# Reading a nanobody interface with a ParE-like toxin

Target, a ParE-like toxin domain-containing protein (possibly just one domain): MKLVAIDRNLKAQKNAQDRIIKKGKELLKAFLRKEVYPKKLRDGYGYKMDINLDWRLFSEDLKVWLIVEHHAYNKLCGVKGTHK

Starting binder, a 126-residue nanobody: QVQLQESGGGLVMTGGSLRLSCAVSGRTSDVYSVAWFRQAPGKEREFVSGMNLYSGSTYSADSVKDRFTISRDKTKNTVYLQMNSLKPEDTAVYYCAATDIPNVYLLPKPSLLDYWGQGTQVTVSS

Co-folded model of the target and the binder:
């Protein structure tokens, strides 16, 4: 999976469209303002927030965030189809 | 691909009520949330109320949350804005907008809304 830097603590999959990056940035800002709470993933894999049905914000530490496709996110966590 | 049509606007007296409708058609599977915005002459478009169509979660601007209620009819792909206790400052063109974002707290940012209706005029007279 190829990642590109968007901001200091934000990276995205190379194929993320500008529309998705914009929505991901605003979702991350809402988290930083404590308006949105991430879902904690099982087995200590990290945290997620839904950008839309197909895209997620993912973080291991709540500090550095990745914009990733839903299916790529599932592979990263080794979990099949159970996260919503 | 997604079409939004507002209706139900008009002239109403201060203290009156009005119900706006937003008919959603086309590729409705791409619509996760709907929001109402309004724009008075010479002012920026402002958020009124929004809804996640799947969870039913809602979020409304503080200026209207005690007077306006967003709702939906699942059988008609229609979202409503019930406006009660109307005031002259509620006079505006009201727009519905749609997005694939599930989180209602993001809906106040108009740049995140993918589809927009043409608007319906609401005029509240003294």

The site comprises target Arg19, Lys22, Lys23, Glu26, Leu27 and Ala30 in helices, Asp50, Ile51 and Asn52 in strands, and Glu35, Val36 and Leu53 in loops. Nothing here was made or assayed, so all structures and binding effects are predictions.

Each step changes the binder and is compared with the current lead, initially the starting design. Numbering is sequential along each chain, without antibody conventions.

## CDR3 and its CDR1 partner

Step 1. CDR3 Asn103 only grazes target Val36. What does N103P do?

Result: The calculation strongly disfavors it and finds no reliable binding arrangement. Proline restricts the backbone and removes its NH, which may distort the loop.

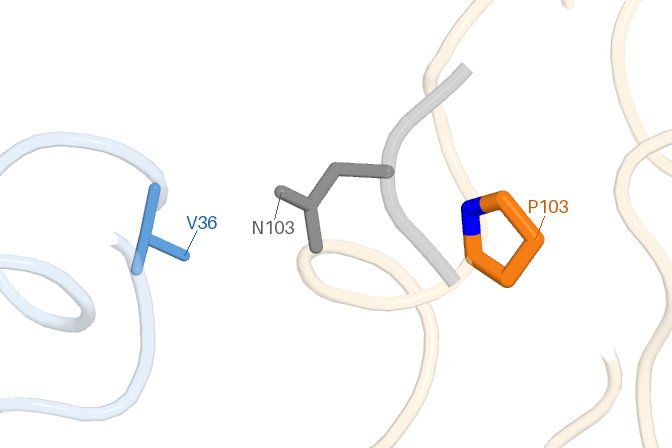
N103P, overlaid on the earlier design's pose near target Val36, with the old side chain gray, the new orange and target residues blue. Only one of the repeated predictions is pictured each time, with dashes for its possible hydrogen bonds; only those that persist from model to model count as bonds in the text.

Step 2. In CDR3, Tyr105 brushes target Glu35, while Pro108 makes no consistent contact. How does Y105V+P108A fare?

Result: A predicted gain makes this the current lead. Val105 rests against Glu35, and Ala108 stays clear of the target. A compact side chain or a freer backbone could be responsible.

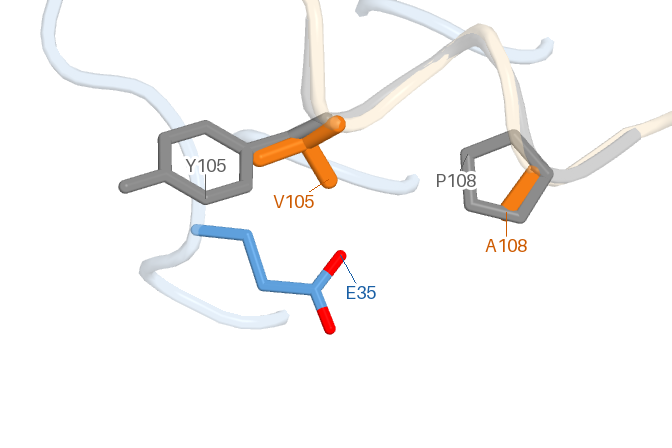
Y105V+P108A, with target Glu35.

Step 3. CDR1 Tyr32 lies against target Leu53. CDR3 Asp100 forms salt bridges with target Arg19 and Lys23, and nestles against and hydrogen-bonds to Asn52. What follows from Y32L+D100E?

Result: The modelled interface deteriorates sharply, leaving the placement uncertain. Glutamate keeps the charge but may reach too far, although Y32L could also contribute.

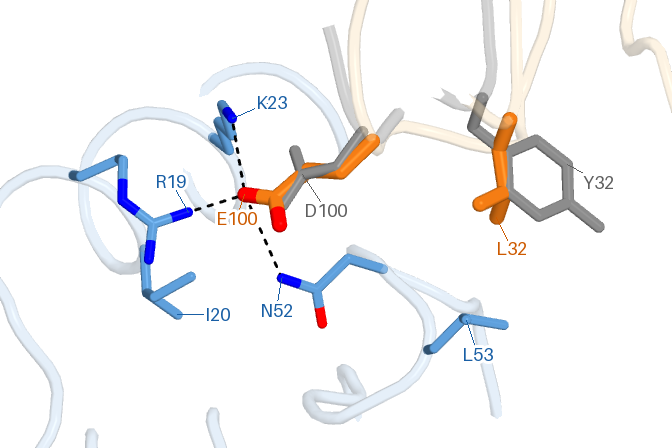
Y32L+D100E, with target Arg19, Lys23, Asn52 and Leu53.

Step 4. CDR3 Ile101 leans on target Lys23. How does I101L compare?

Result: The score is essentially unchanged, so isoleucine stays. Leucine also leans on Lys23, and either isomer can presumably cover the lysine's hydrocarbon stem.

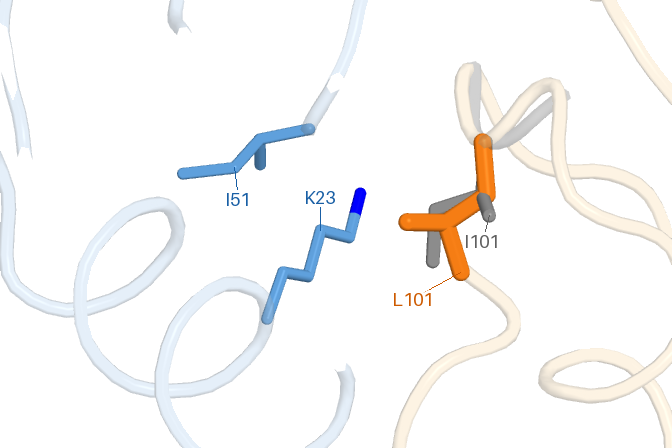
I101L, with target Lys23 and Ile51.

Step 5. Binder Tyr32 contacts target Leu53, and CDR3 Pro102 skims target Asp50, Ile51 and Asn52. What happens with Y32N+P102L?

Result: The modelled interface improves, and both changes are kept. Asn32 still meets Leu53. Leu102 settles against Asp50, Asn52 and Leu53 and makes a backbone-to-backbone hydrogen bond with Ile51. Binder Ser111 also gains a backbone hydrogen bond to target Lys22. Replacing proline supplies an NH, which plausibly helps pairing with the strand, though neither change is tested alone.

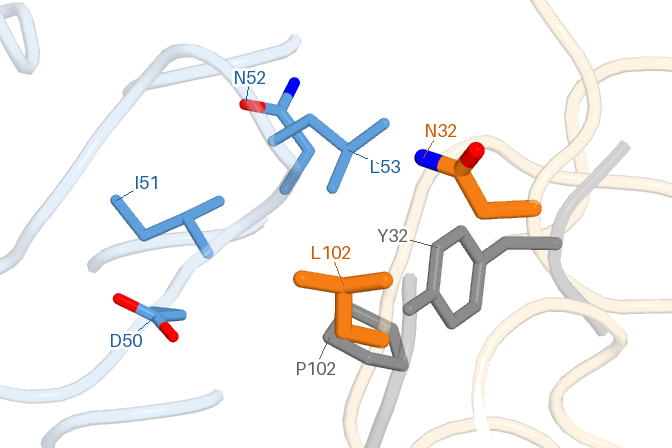
Y32N+P102L, with target Asp50, Ile51, Asn52 and Leu53.

## Around target Lys23 and Leu27

Step 6. Binder Asp100 engages target Arg19, Lys23 and Asn52. What is the effect of D100T?

Result: A large predicted loss, with no dependable placement. Threonine can hydrogen-bond but cannot form salt bridges, suggesting that this basic patch needs the carboxylate.

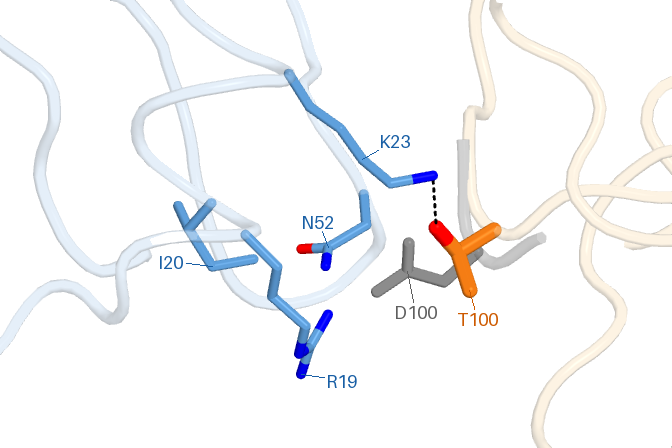
D100T, with target Arg19, Lys23 and Asn52.

Step 7. Like Asp100, CDR3 Asp114 forms a salt bridge with target Lys23. How does D100N+D114V perform?

Result: It is far inferior by the score, and the docking is again uncertain. Asparagine approximates aspartate's shape without its charge, and valine is nonpolar. Lost charge pairing probably matters, but the two effects cannot be separated.

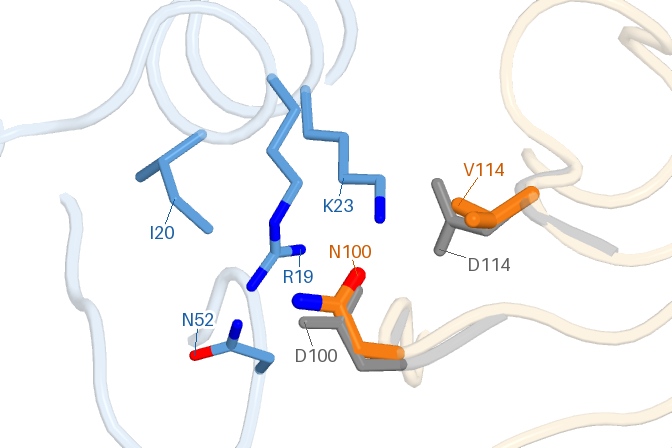
D100N+D114V, overlaid on the earlier design's pose near target Arg19, Lys23 and Asn52.

Step 8. CDR2 Tyr54 has no persistent target contact, while CDR3 Leu106 sits against target Glu26 and Leu27. What comes of Y54D+L106F?

Result: The pair is heavily disfavored by the calculation. Asp54 finds no steady partner, Phe106 contacts Leu27, Ala30 and Val36, and binder Leu102 loses its backbone bond to target Ile51. The bulky ring may displace the loop, though the added negative charge could also hurt.

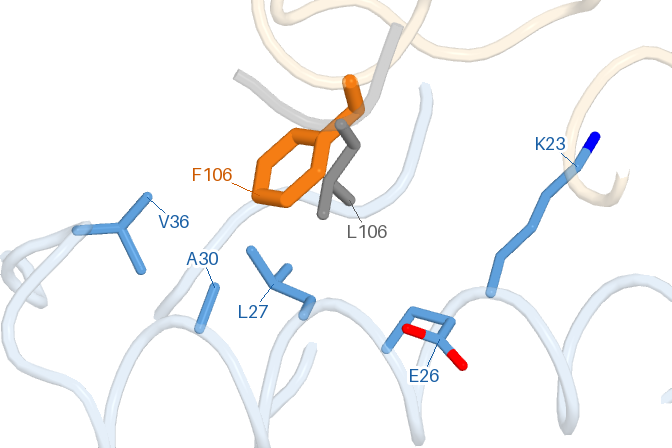
L106F, with target Glu26, Leu27, Ala30 and Val36.

Step 9. Binder Ile101 still lies along target Lys23. What does I101L do in the current lead?

Result: This time it is superior by the score and is adopted. Leu101 reaches target Ile51 as well as Lys23. The neighboring Leu102, absent in step 4, may position the loop so that leucine's branched tip meets the strand.

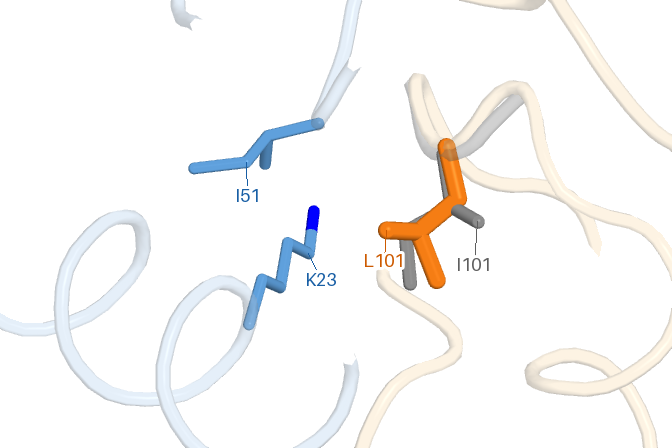
I101L, with target Lys23 and Ile51.

Step 10. Binder Leu101 spans target Lys23 and Ile51. How does L101Y compare?

Result: The calculation disfavors it, so leucine remains. Tyr101 keeps those contacts and hydrogen-bonds to the Lys23 backbone, while binder Leu102 regains contact with target Asp50. However, binder Leu106 and Lys109 leave target Glu26, breaking the Lys109 salt bridge, and Lys109 approaches the like-charged target Arg33. The ring seems to fit at its neighbors' expense.

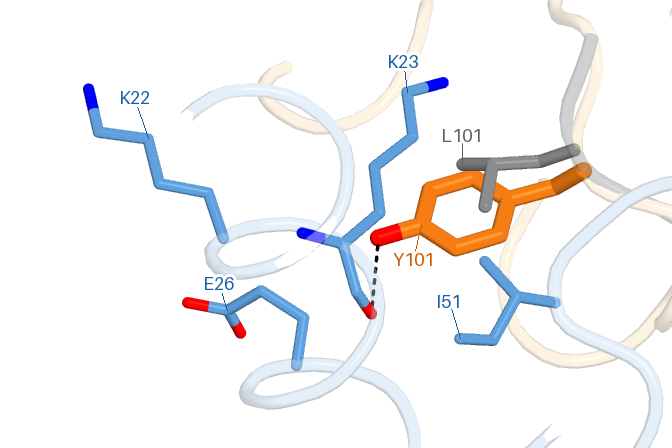
L101Y, with target Lys22, Lys23, Glu26 and Ile51.

## CDR2 and the flanks of CDR3

Step 11. Binder Tyr54 now rests against target Leu53. What happens with Y54R?

Result: The change is favored by the calculation and joins the current lead. Arg54 also rests against Leu53, with no new salt bridge, so the contacts do not explain the gain.

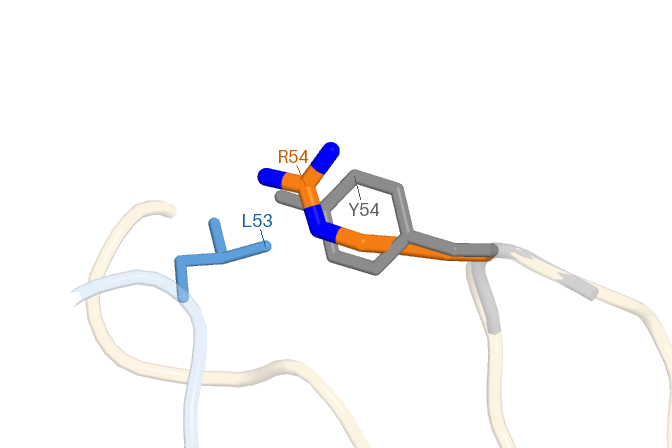
Y54R, with target Leu53.

Step 12. CDR3 Thr99 hydrogen-bonds to target Lys23. What does T99S do?

Result: The prediction hardly moves, and threonine is retained. Ser99 makes only glancing contact with Lys23, so that hydrogen bond appears to contribute little.

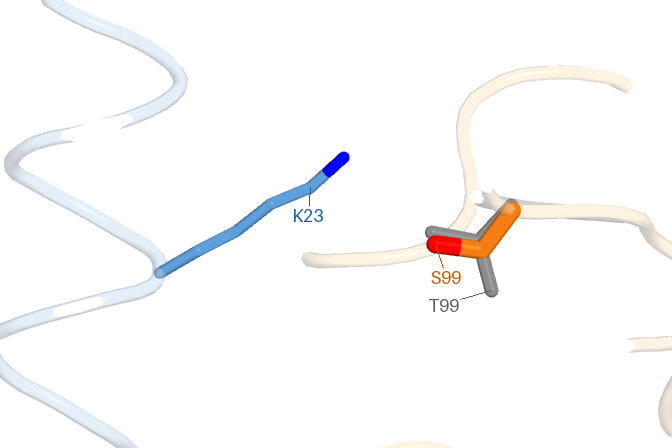
T99S, with target Lys23.

Step 13. In CDR3, Lys109 lies against target Glu26 and forms a salt bridge with it, while Leu112 covers target Lys22, Lys23 and Glu26. How does K109S+L112R fare?

Result: The predicted loss is large. Ser109 disengages, and Arg112 takes over the Glu26 salt bridge but sits near the positive target Arg33. Binder Thr99 and Ser111 lose their hydrogen bonds, and Leu106 leaves Glu26. Relocating the charge apparently cannot replace leucine's coverage of the helix, although either change could dominate.

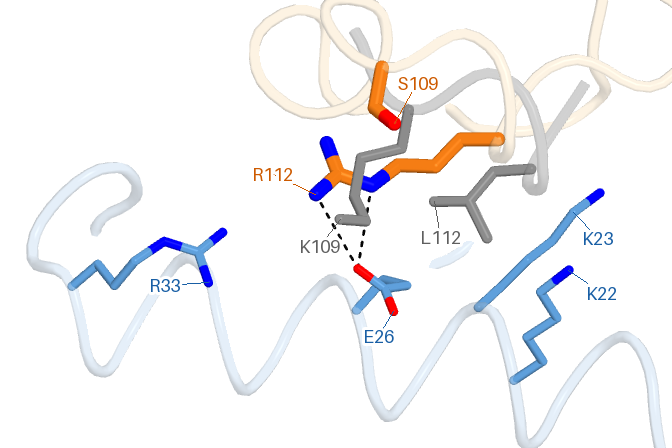
K109S+L112R, with target Lys22, Lys23, Glu26 and Arg33.

## Between the target's helix and strand

Step 14. Binder Thr99 hydrogen-bonds to target Lys23, and Leu101 contacts both Lys23 and Ile51. What follows from T99D+L101D?

Result: The design is markedly inferior by the score, although both aspartates form salt bridges with Lys23. Position 101 loses Ile51, and binder Asn32, Asn103 and Val105 leave target Leu53, Val36 and Glu35, respectively. Fresh contacts, including a hydrogen bond from Asn103 to the target Asp50 backbone, do not compensate. Crowding acids beside Asp100 while removing a hydrophobic side chain is probably costly.

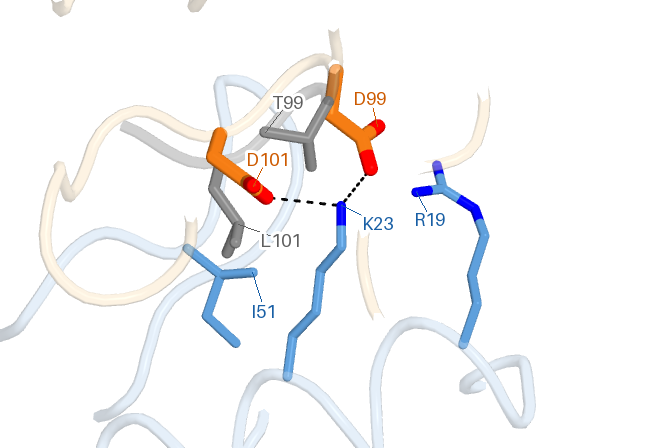
T99D+L101D, with target Arg19, Lys23 and Ile51.

Step 15. Binder Leu106 touches target Glu26 and Leu27. What is the effect of L106I?

Result: There is no clear difference by the score, so Leu106 stays. Ile106 contacts only Leu27, binder Lys109 fits less closely against Glu26, and binder Val105 moves from target Glu35 to Val36. An aliphatic side chain of the same size seems adequate.

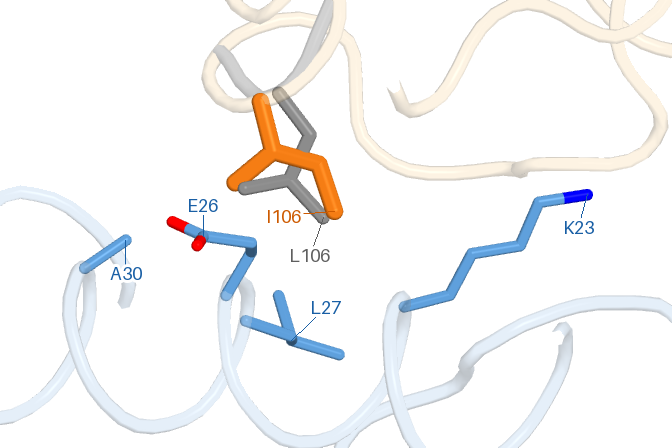
L106I, with target Lys23, Glu26, Leu27 and Ala30.

Step 16. Binder Leu101 meets target Lys23 and Ile51, while Asn103 now sits against target Leu27 and Val36. How does L101D+N103K perform?

Result: The modelled interface deteriorates greatly. Asp101 shifts to target Asn52 and Leu53, and Lys103 only brushes Leu27 and Asp50. Binder Leu102 trades Asn52 and its Ile51 backbone bond for contact with Lys23, and Asn32 loses Leu53. Charges at these nonpolar contacts may push the loop out of register, though neither change is isolated.

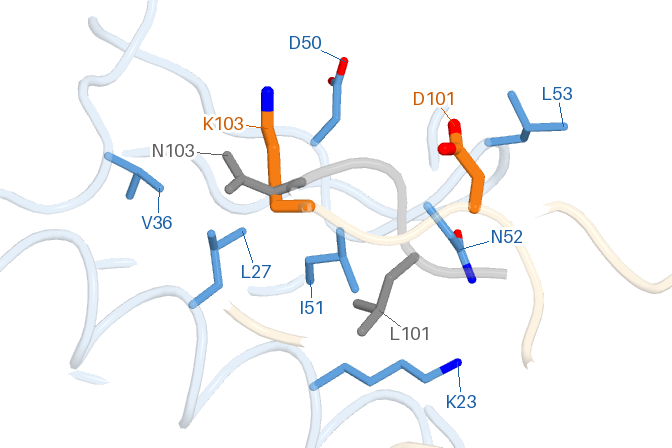
L101D+N103K, with target Lys23, Leu27, Val36, Ile51, Asn52 and Leu53.

## The whole interface

The best design is the lead from step 11, carrying Y32N+Y54R+I101L+P102L+Y105V+P108A. It is far superior to the start by the score, and its interface is predicted with confidence.

Final sequence: QVQLQESGGGLVMTGGSLRLSCAVSGRTSDVNSVAWFRQAPGKEREFVSGMNLRSGSTYSADSVKDRFTISRDKTKNTVYLQMNSLKPEDTAVYYCAATDLLNVVLLAKPSLLDYWGQGTQVTVSS

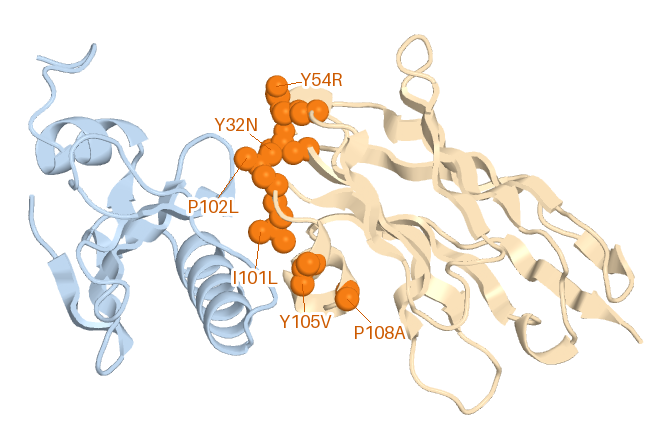
The final complex, with the target pale blue, the binder pale orange and side chains that differ from the start as orange spheres.

The predictions favor a CDR3 that combines well-placed charges with aliphatic packing. Binder Asp100 appears central, engaging target Arg19, Lys23 and Asn52, and every variant replacing it loses a reliable placement. Binder Asp114 and Lys109 pair with target Lys23 and Glu26, though their individual value is untested.

Leucine suits binder position 101, between target Lys23 and Ile51, and position 102, where the backbone bonds to the strand. Binder Leu112 and either leucine or isoleucine at 106 cover the helix. At the edges, the favored design places Asn32 and Arg54 against target Leu53, Asn103 against Leu27 and Val36, and Val105 against Glu35.

The predictions argue against replacing Asp100, or placing proline at 103 or tyrosine at 101. On evidence from paired changes only, they also discourage phenylalanine at 106 and charged residues at 101, 103 or 112. In these models, a new salt bridge or hydrogen bond does not make up for disturbing the fit of the surrounding loop.